Interface mutations in a nanobody modelled against a kinase inhibitor protein

The nanobody covered a patch of the kinase inhibitor protein formed mainly by loops, where prolines, an isoleucine, a cysteine and an arginine lay near a tryptophan on a strand. All structures and changes in binding described here were computed, and none was confirmed by measurement.

Target sequence: MKKVIVLAAVIFVAANYISAKETGGGDMEITSPTFKHNEYIPAKYTCEGQDINPELVITGVPEGSKSLALIMDDPDAPIGVWVHWVVFDIPIVSRIAENSVPGKLGITNSGKKDYHGPCPPSGVHHYFFKIYALDAQLNLKEGITKGQLEKAMQGHIVAQAELLGLYKRK

Starting nanobody, a VHH of 116 residues: QVQLVESGGGLVQPRGSLRLSCAASGFTDSILFVSWYRQAPGKEREMVSTILFANDRTNYSDSVKGRFTISRDNAKNTVYLHMNSLKPEDTAVYYCNAHTGKRFPWGQGTQVTVSS

This is the structural model for those sequences.
Amino acid sequence: MKKVIVLAAVIFVAANYISAKETGGGDMEITSPTFKHNEYIPAKYTCEGQDINPELVITGVPEGSKSLALIMDDPDAPIGVWVHWVVFDIPIVSRIAENSVPGKLGITNSGKKDYHGPCPPSGVHHYFFKIYALDAQLNLKEGITKGQLEKAMQGHIVAQAELLGLYKRK
Amino acid sequence: QVQLVESGGGLVQPRGSLRLSCAASGFTDSILFVSWYRQAPGKEREMVSTILFANDRTNYSDSVKGRFTISRDNAKNTVYLHMNSLKPEDTAVYYCNAHTGKRFPWGQGTQVTVSS
Repeated sequence: MKKVIVLAAVIFVAANYISAKETGGGDMEITSPTFKHNEYIPAKYTCEGQDINPELVITGVPEGSKSLALIMDDPDAPIGVWVHWVVFDIPIVSRIAENSVPGKLGITNSGKKDYHGPCPPSGVHHYFFKIYALDAQLNLKEGITKGQLEKAMQGHIVAQAELLGLYKRK
Repeated sequence: QVQLVESGGGLVQPRGSLRLSCAASGFTDSILFVSWYRQAPGKEREMVSTILFANDRTNYSDSVKGRFTISRDNAKNTVYLHMNSLKPEDTAVYYCNAHTGKRFPWGQGTQVTVSS
């Protein structure tokens, strides 16, 4: 009998979520070898460095998953939520390499299909790397927004997890 | 050389109005958004209003909602802060800040004083 631990992160922004209890979704985890959860993101991955995505490690993806999706965003930006990275139709992998394009790209708030690294105008900002395991490939065209991706994922999410990084410019 | 130059500050009576301007020049990268901040004596600098250049979406702090309006004139490369119903509590140095994704220059500020 598998032990399934479902962790539902409660975020101030009204996240509509349903606890996934039966499929091993609570075991899914996203980490990075370059910073720990709730620690500072190295400058290499920010506007003060090379502005490339960090390596990410994904474990506990439920059997039967067909694709992964990733949204990185910052809820502390002056405009509200700033979307830094949108990726979908990622193959089931345990690792996303540094400086890579792991799937199809959506548009960020920079107006480009890219990883736009942390660049807070002031103070310490919270950067959430949100990973979703889906029971389907979405097969959407590149250039979709975070909102369009979230709408397309409705009903398809079998697990999710997040990694929190911090950044403050010097 | 990138520059942001604020203007339009001054002394005003309570319930009066002012329009601040933030003129941008020398940018080689596209501006993503511009924010107005203010700093009153003895207080930390605080965000007042922001405008996103892609679609003109705006955000306001609770203290100024309904009284202040941010706008821009792309032809003049200028962002405005229209301040109405001014209160003594609005007295501060007002700064504009532009964010290009890689650069985040600040202006030198313009003083707004609302008489008590």

Numbering runs sequentially along each chain. Every mutation was made in the binder, and each variant was built on and compared with the best design so far, termed the template.

N59V/H99L was predicted to make the binder less sticky toward the target. In the template, N59 of CDR2 hydrogen-bonded to the backbone of target P78 and lay against target I79, while H99 of CDR3 hydrogen-bonded to the backbone of target C119 and contacted target P121. The variant could not be placed reliably. Neither new side chain can form hydrogen bonds, but the two effects were not separable.

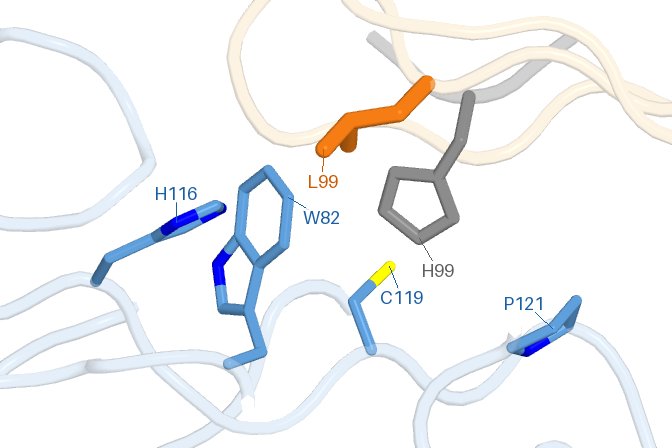
H99L is shown near target W82, H116, C119 and P121, with the old side chain gray, the new one orange and target residues blue. In every panel, a dashed line is a polar contact in that particular model; some don't hold up in repeat predictions, and the text doesn't count them.

The L32T substitution reduced predicted affinity. L32 in CDR1 rested against target W82, whereas the threonine variant had no dependable binding position. A shorter, more polar side chain probably covered the indole ring less well.

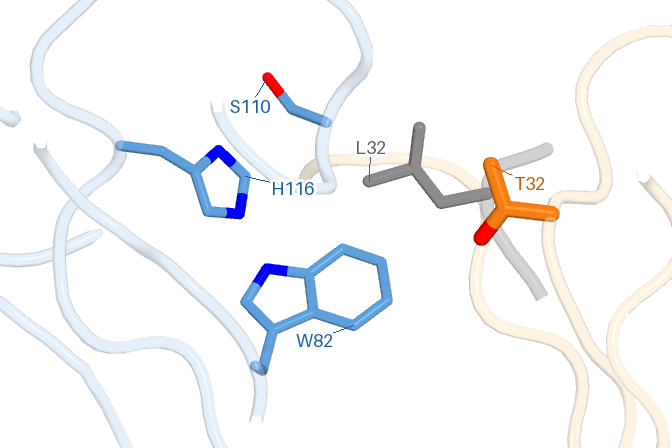
L32T is shown with target W82, S110 and H116.

L52A gave what was predicted to be a far better binder than the template. L52 in CDR2 had contacted target I79 and W82, and alanine retained only I79. However, binder R57 now lay against target I79 and hydrogen-bonded to the backbone of target V81, suggesting that removing bulk let CDR2 settle more favorably. L52A was carried forward.

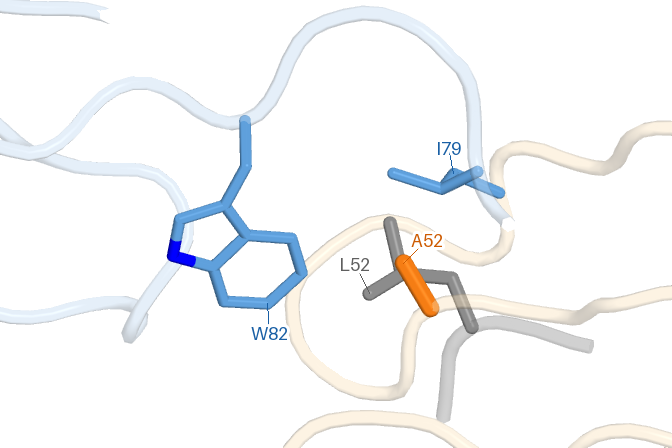
L52A is shown with target I79 and W82.

With F104Y, the modelled interaction was strongly disfavored. F104 in CDR3 spanned target C119, P120, P121 and R169, but tyrosine kept only R169. In this template, the added hydroxyl may have shifted the ring off the cysteine and prolines.

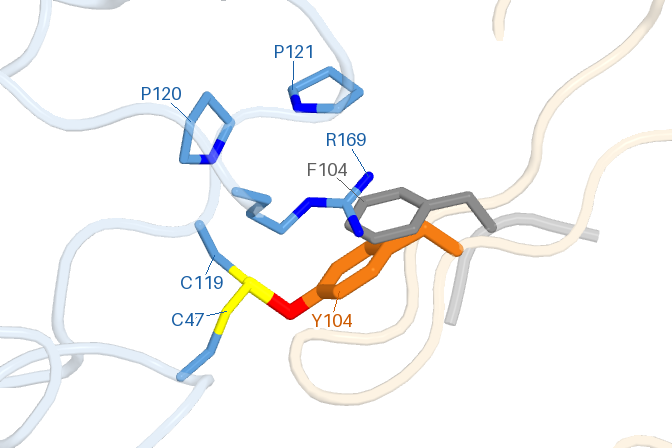
F104Y is shown with target C47, C119, P120, P121 and R169.

F33L/N59Y rendered the binder much less sticky in the prediction. F33 in CDR1 had contacted target P78 and W82, and N59 had supplied its hydrogen bond to the P78 backbone. No reliable complex emerged. Losing an aromatic ring at 33, replacing the compact amide at 59, or both could have been responsible.

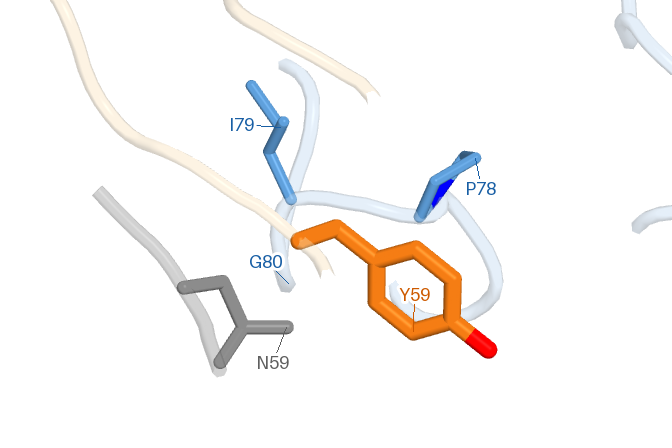
N59Y is shown with target P78, I79 and G80.

The F104W substitution sharply lowered computed affinity. Tryptophan preserved the contacts with target C119 and R169 but lost those with P120 and P121. The larger ring apparently fitted the proline pair less well than phenylalanine.

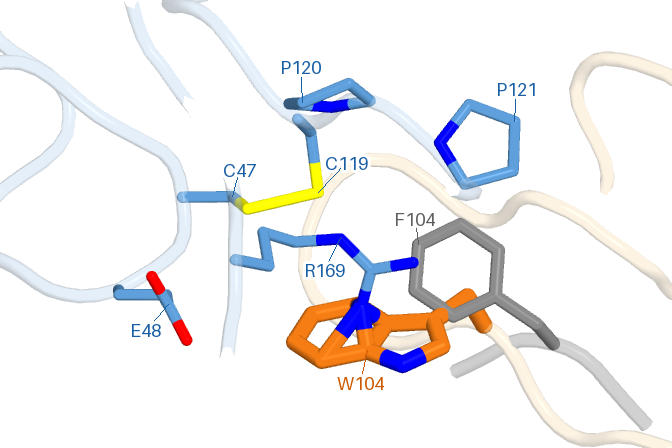
F104W is shown with target C47, E48, C119, P120, P121 and R169.

T50R was expected to be a far poorer binder than the template. T50 in CDR2 sat against target P78 and I79, and the arginine variant could not be positioned with confidence. A long, charged side chain was probably hard to accommodate against these nonpolar residues.

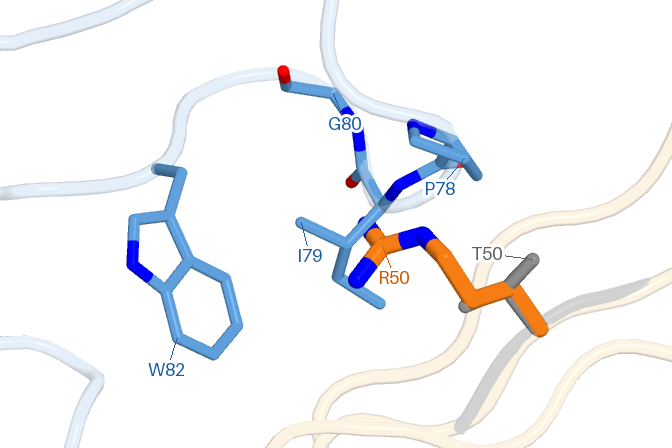
T50R is shown with target P78, I79, G80 and W82, with the variant laid onto the earlier design's pose.

In the A54L variant, the predicted interaction was favored. A54 in CDR2 only grazed target N109, S110 and G111, whereas leucine packed against G111. Glycine leaves its backbone accessible, and the longer side chain plausibly bridged a gap to it. A54L joined L52A in the template.

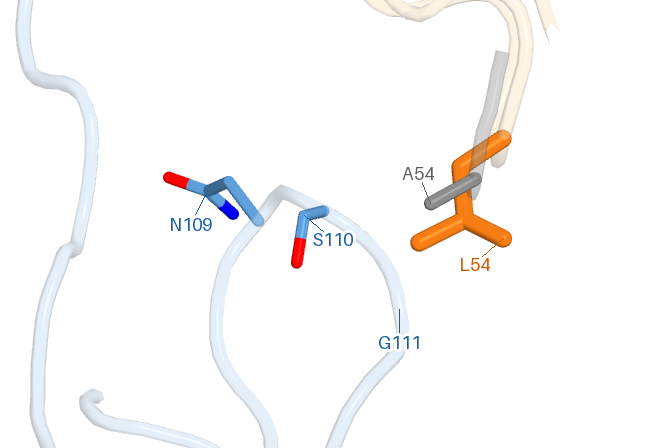
A54L is shown with target N109, S110 and G111.

R57S left the modelled binder far less sticky. R57 in CDR2 lay along target I79 and hydrogen-bonded to the backbones of target I79 and V81. Serine only brushed I79, and binder F104 also lost contact with target P121. Serine was presumably too short to replace either arginine's aliphatic stem or its hydrogen-bonding tip.

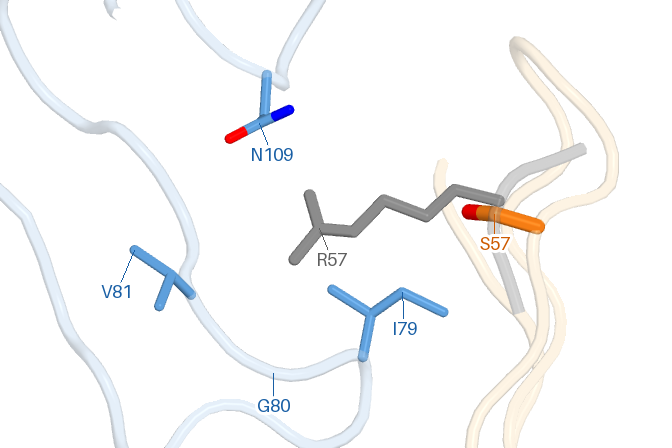
R57S is shown with target I79, G80, V81 and N109.

The K102S substitution decreased predicted affinity. K102 in CDR3 made only glancing contact with target C47 and C119, and serine made no persistent contact. So small a difference did not readily explain the result, although charge or loop conformation may have mattered.

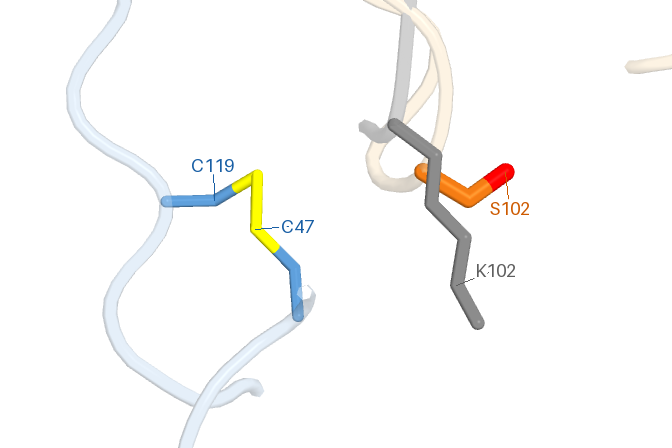
K102S is shown with target C47 and C119.

H99P was computed to bind far more poorly than the template. H99 had hydrogen-bonded to the backbone of target C119 and packed against target C119 and P121, while the proline variant yielded no trustworthy placement. Proline has no hydrogen-bond donor and restricts the backbone, so it may also have distorted CDR3.

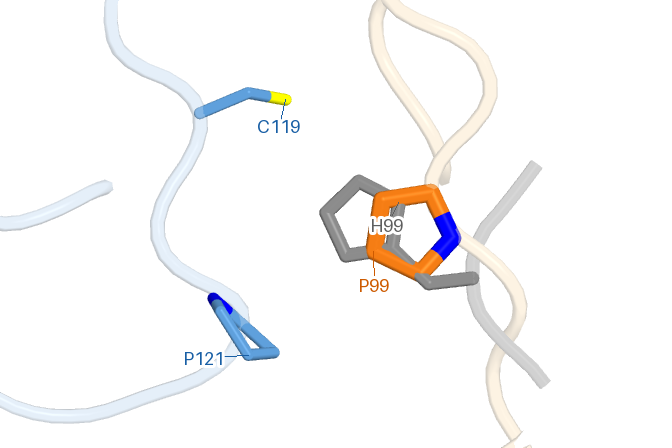
H99P is shown with target C119 and P121.

With F33Y, interaction with the target was predicted to be favored. Tyrosine contacted target P78 and W82 just as phenylalanine had, preserving an aromatic face suited to both rings. The contacts did not reveal why the hydroxyl helped. F33Y was added to the template.

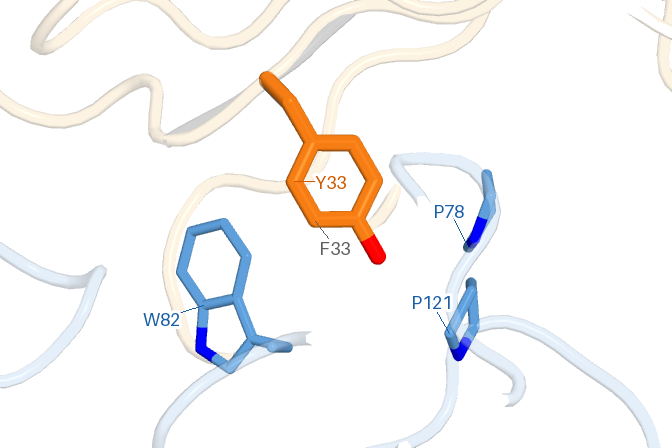
F33Y is shown with target P78, W82 and P121.

S35F was predicted to make the binder much less sticky. S35 in CDR1 lay just within reach of target P78, and with phenylalanine the binding position became uncertain. The light contact evidently did not signal room for a ring, which may have crowded the target loop or neighboring binder residues.

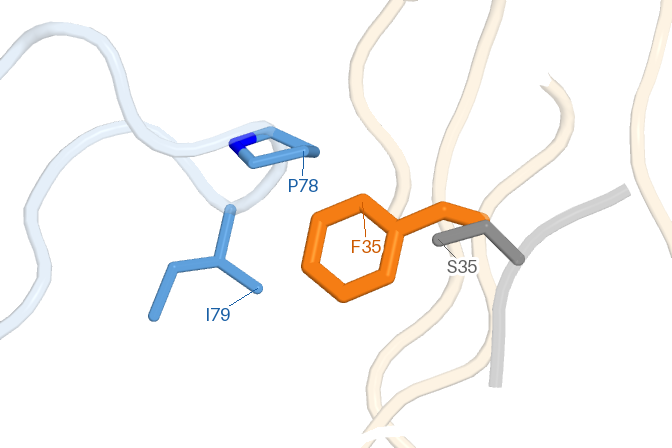
S35F is shown with target P78 and I79.

The H99Y/F104Y double substitution enhanced computed affinity. Y99 gave up histidine's hydrogen bond to the target C119 backbone and its contact with target P121, instead packing against target W82, H116 and C119 and hydrogen-bonding to H116. Y104 kept the contacts with target C119, P120, P121 and R169 and took over the bond to the C119 backbone.

Because F104Y alone had fared much worse, Y99 may have freed that backbone site for Y104. However, H99Y was not tested alone, and the template had meanwhile acquired A54L and F33Y, so neither mutation could be credited separately. Both were carried forward.

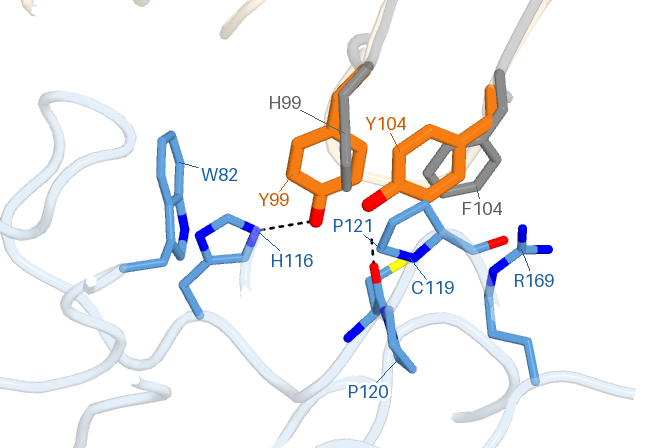
H99Y and F104Y are shown with target W82, H116, C119, P120, P121 and R169.

N59W gave a far poorer predicted binder than the template. Tryptophan still touched target I79 but lost the hydrogen bond to the P78 backbone. Binder Y33 also lost its packing against target P78, and binder A52 and R57 lost theirs against I79, suggesting that the bulky ring pushed this loop away.

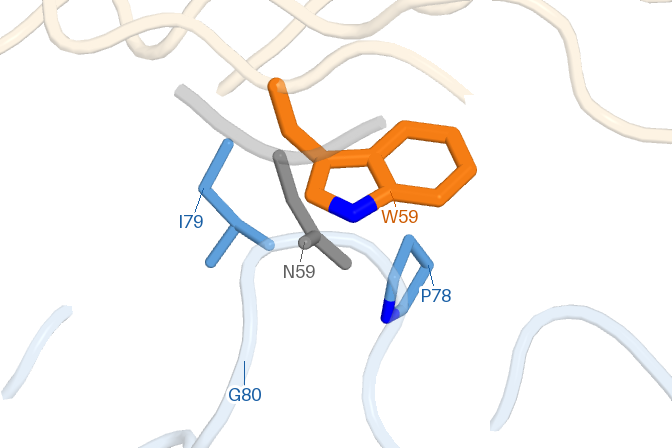
N59W is shown with target P78, I79 and G80.

In the R57Y variant, the computed interaction was heavily disfavored. Tyrosine maintained packing against target I79 but not the hydrogen bond to the V81 backbone. Together with R57S, this suggested that arginine's reach to the target backbone mattered beyond its nonpolar contact.

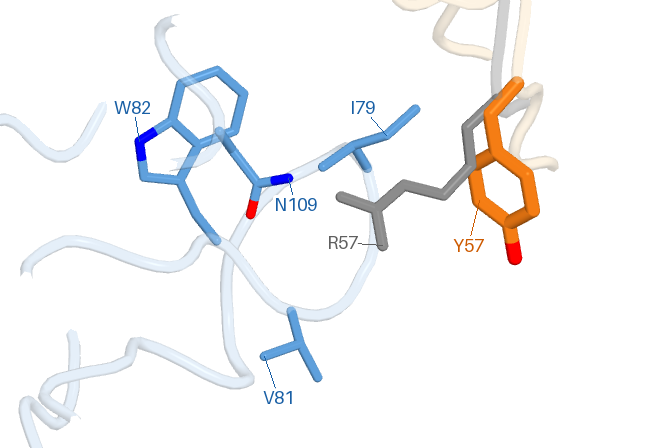
R57Y is shown with target I79, V81, W82 and N109.

L54F/Y99L made the modelled binder far less sticky. F54 kept the contact with target G111 and added target I107. L99 retained only target C119, losing the packing against W82 and H116 and the hydrogen bond to H116, and binder framework residue M47 lost contact with target P78. The losses at 99 offered the likelier explanation, although neither mutation was isolated.

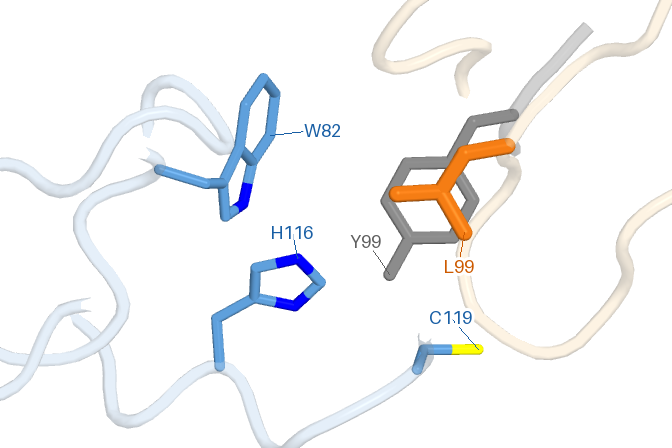
Y99L is shown with target W82, H116 and C119.

The best design overall carried F33Y/L52A/A54L/H99Y/F104Y. It was predicted to bind far better than the starting nanobody, and its interface was modelled with confidence.

Final sequence: QVQLVESGGGLVQPRGSLRLSCAASGFTDSILYVSWYRQAPGKEREMVSTIAFLNDRTNYSDSVKGRFTISRDNAKNTVYLHMNSLKPEDTAVYYCNAYTGKRYPWGQGTQVTVSS

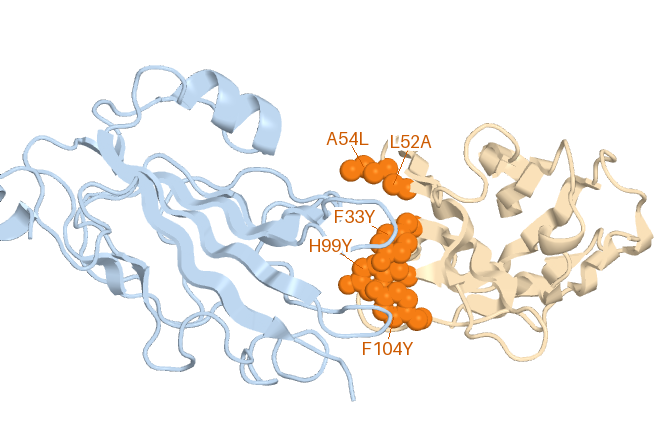
The whole final complex is shown with the target pale blue, the binder pale orange and the side chains that differ from the start as orange spheres.

Overall, the predictions favored nonpolar packing on this target combined with hydrogen bonds to its loop backbones. Around target P78 to W82, they favored leucine at binder position 32 and tyrosine at 33 against the tryptophan, compact residues at 35, 50 and 52, and R57 and N59 to reach the backbones of target V81 and P78. Binder M47 added packing against that proline, and leucine at 54 extended the interface to target G111. Across target H116, C119 to P121 and R169, the preferred arrangement was a pair of tyrosines at binder positions 99 and 104, with lysine retained at 102.

The predictions argued against adding bulk at binder positions 35, 50 or 59 beside target P78 and I79, against replacing R57 with serine or tyrosine, and against threonine at 32, proline at 99 or tryptophan at 104. Both variants with leucine at 99 also fared worse, though each carried a second mutation. Tyrosine at 104 was favored only in a design that also had tyrosine at 99, so these two positions are best considered together.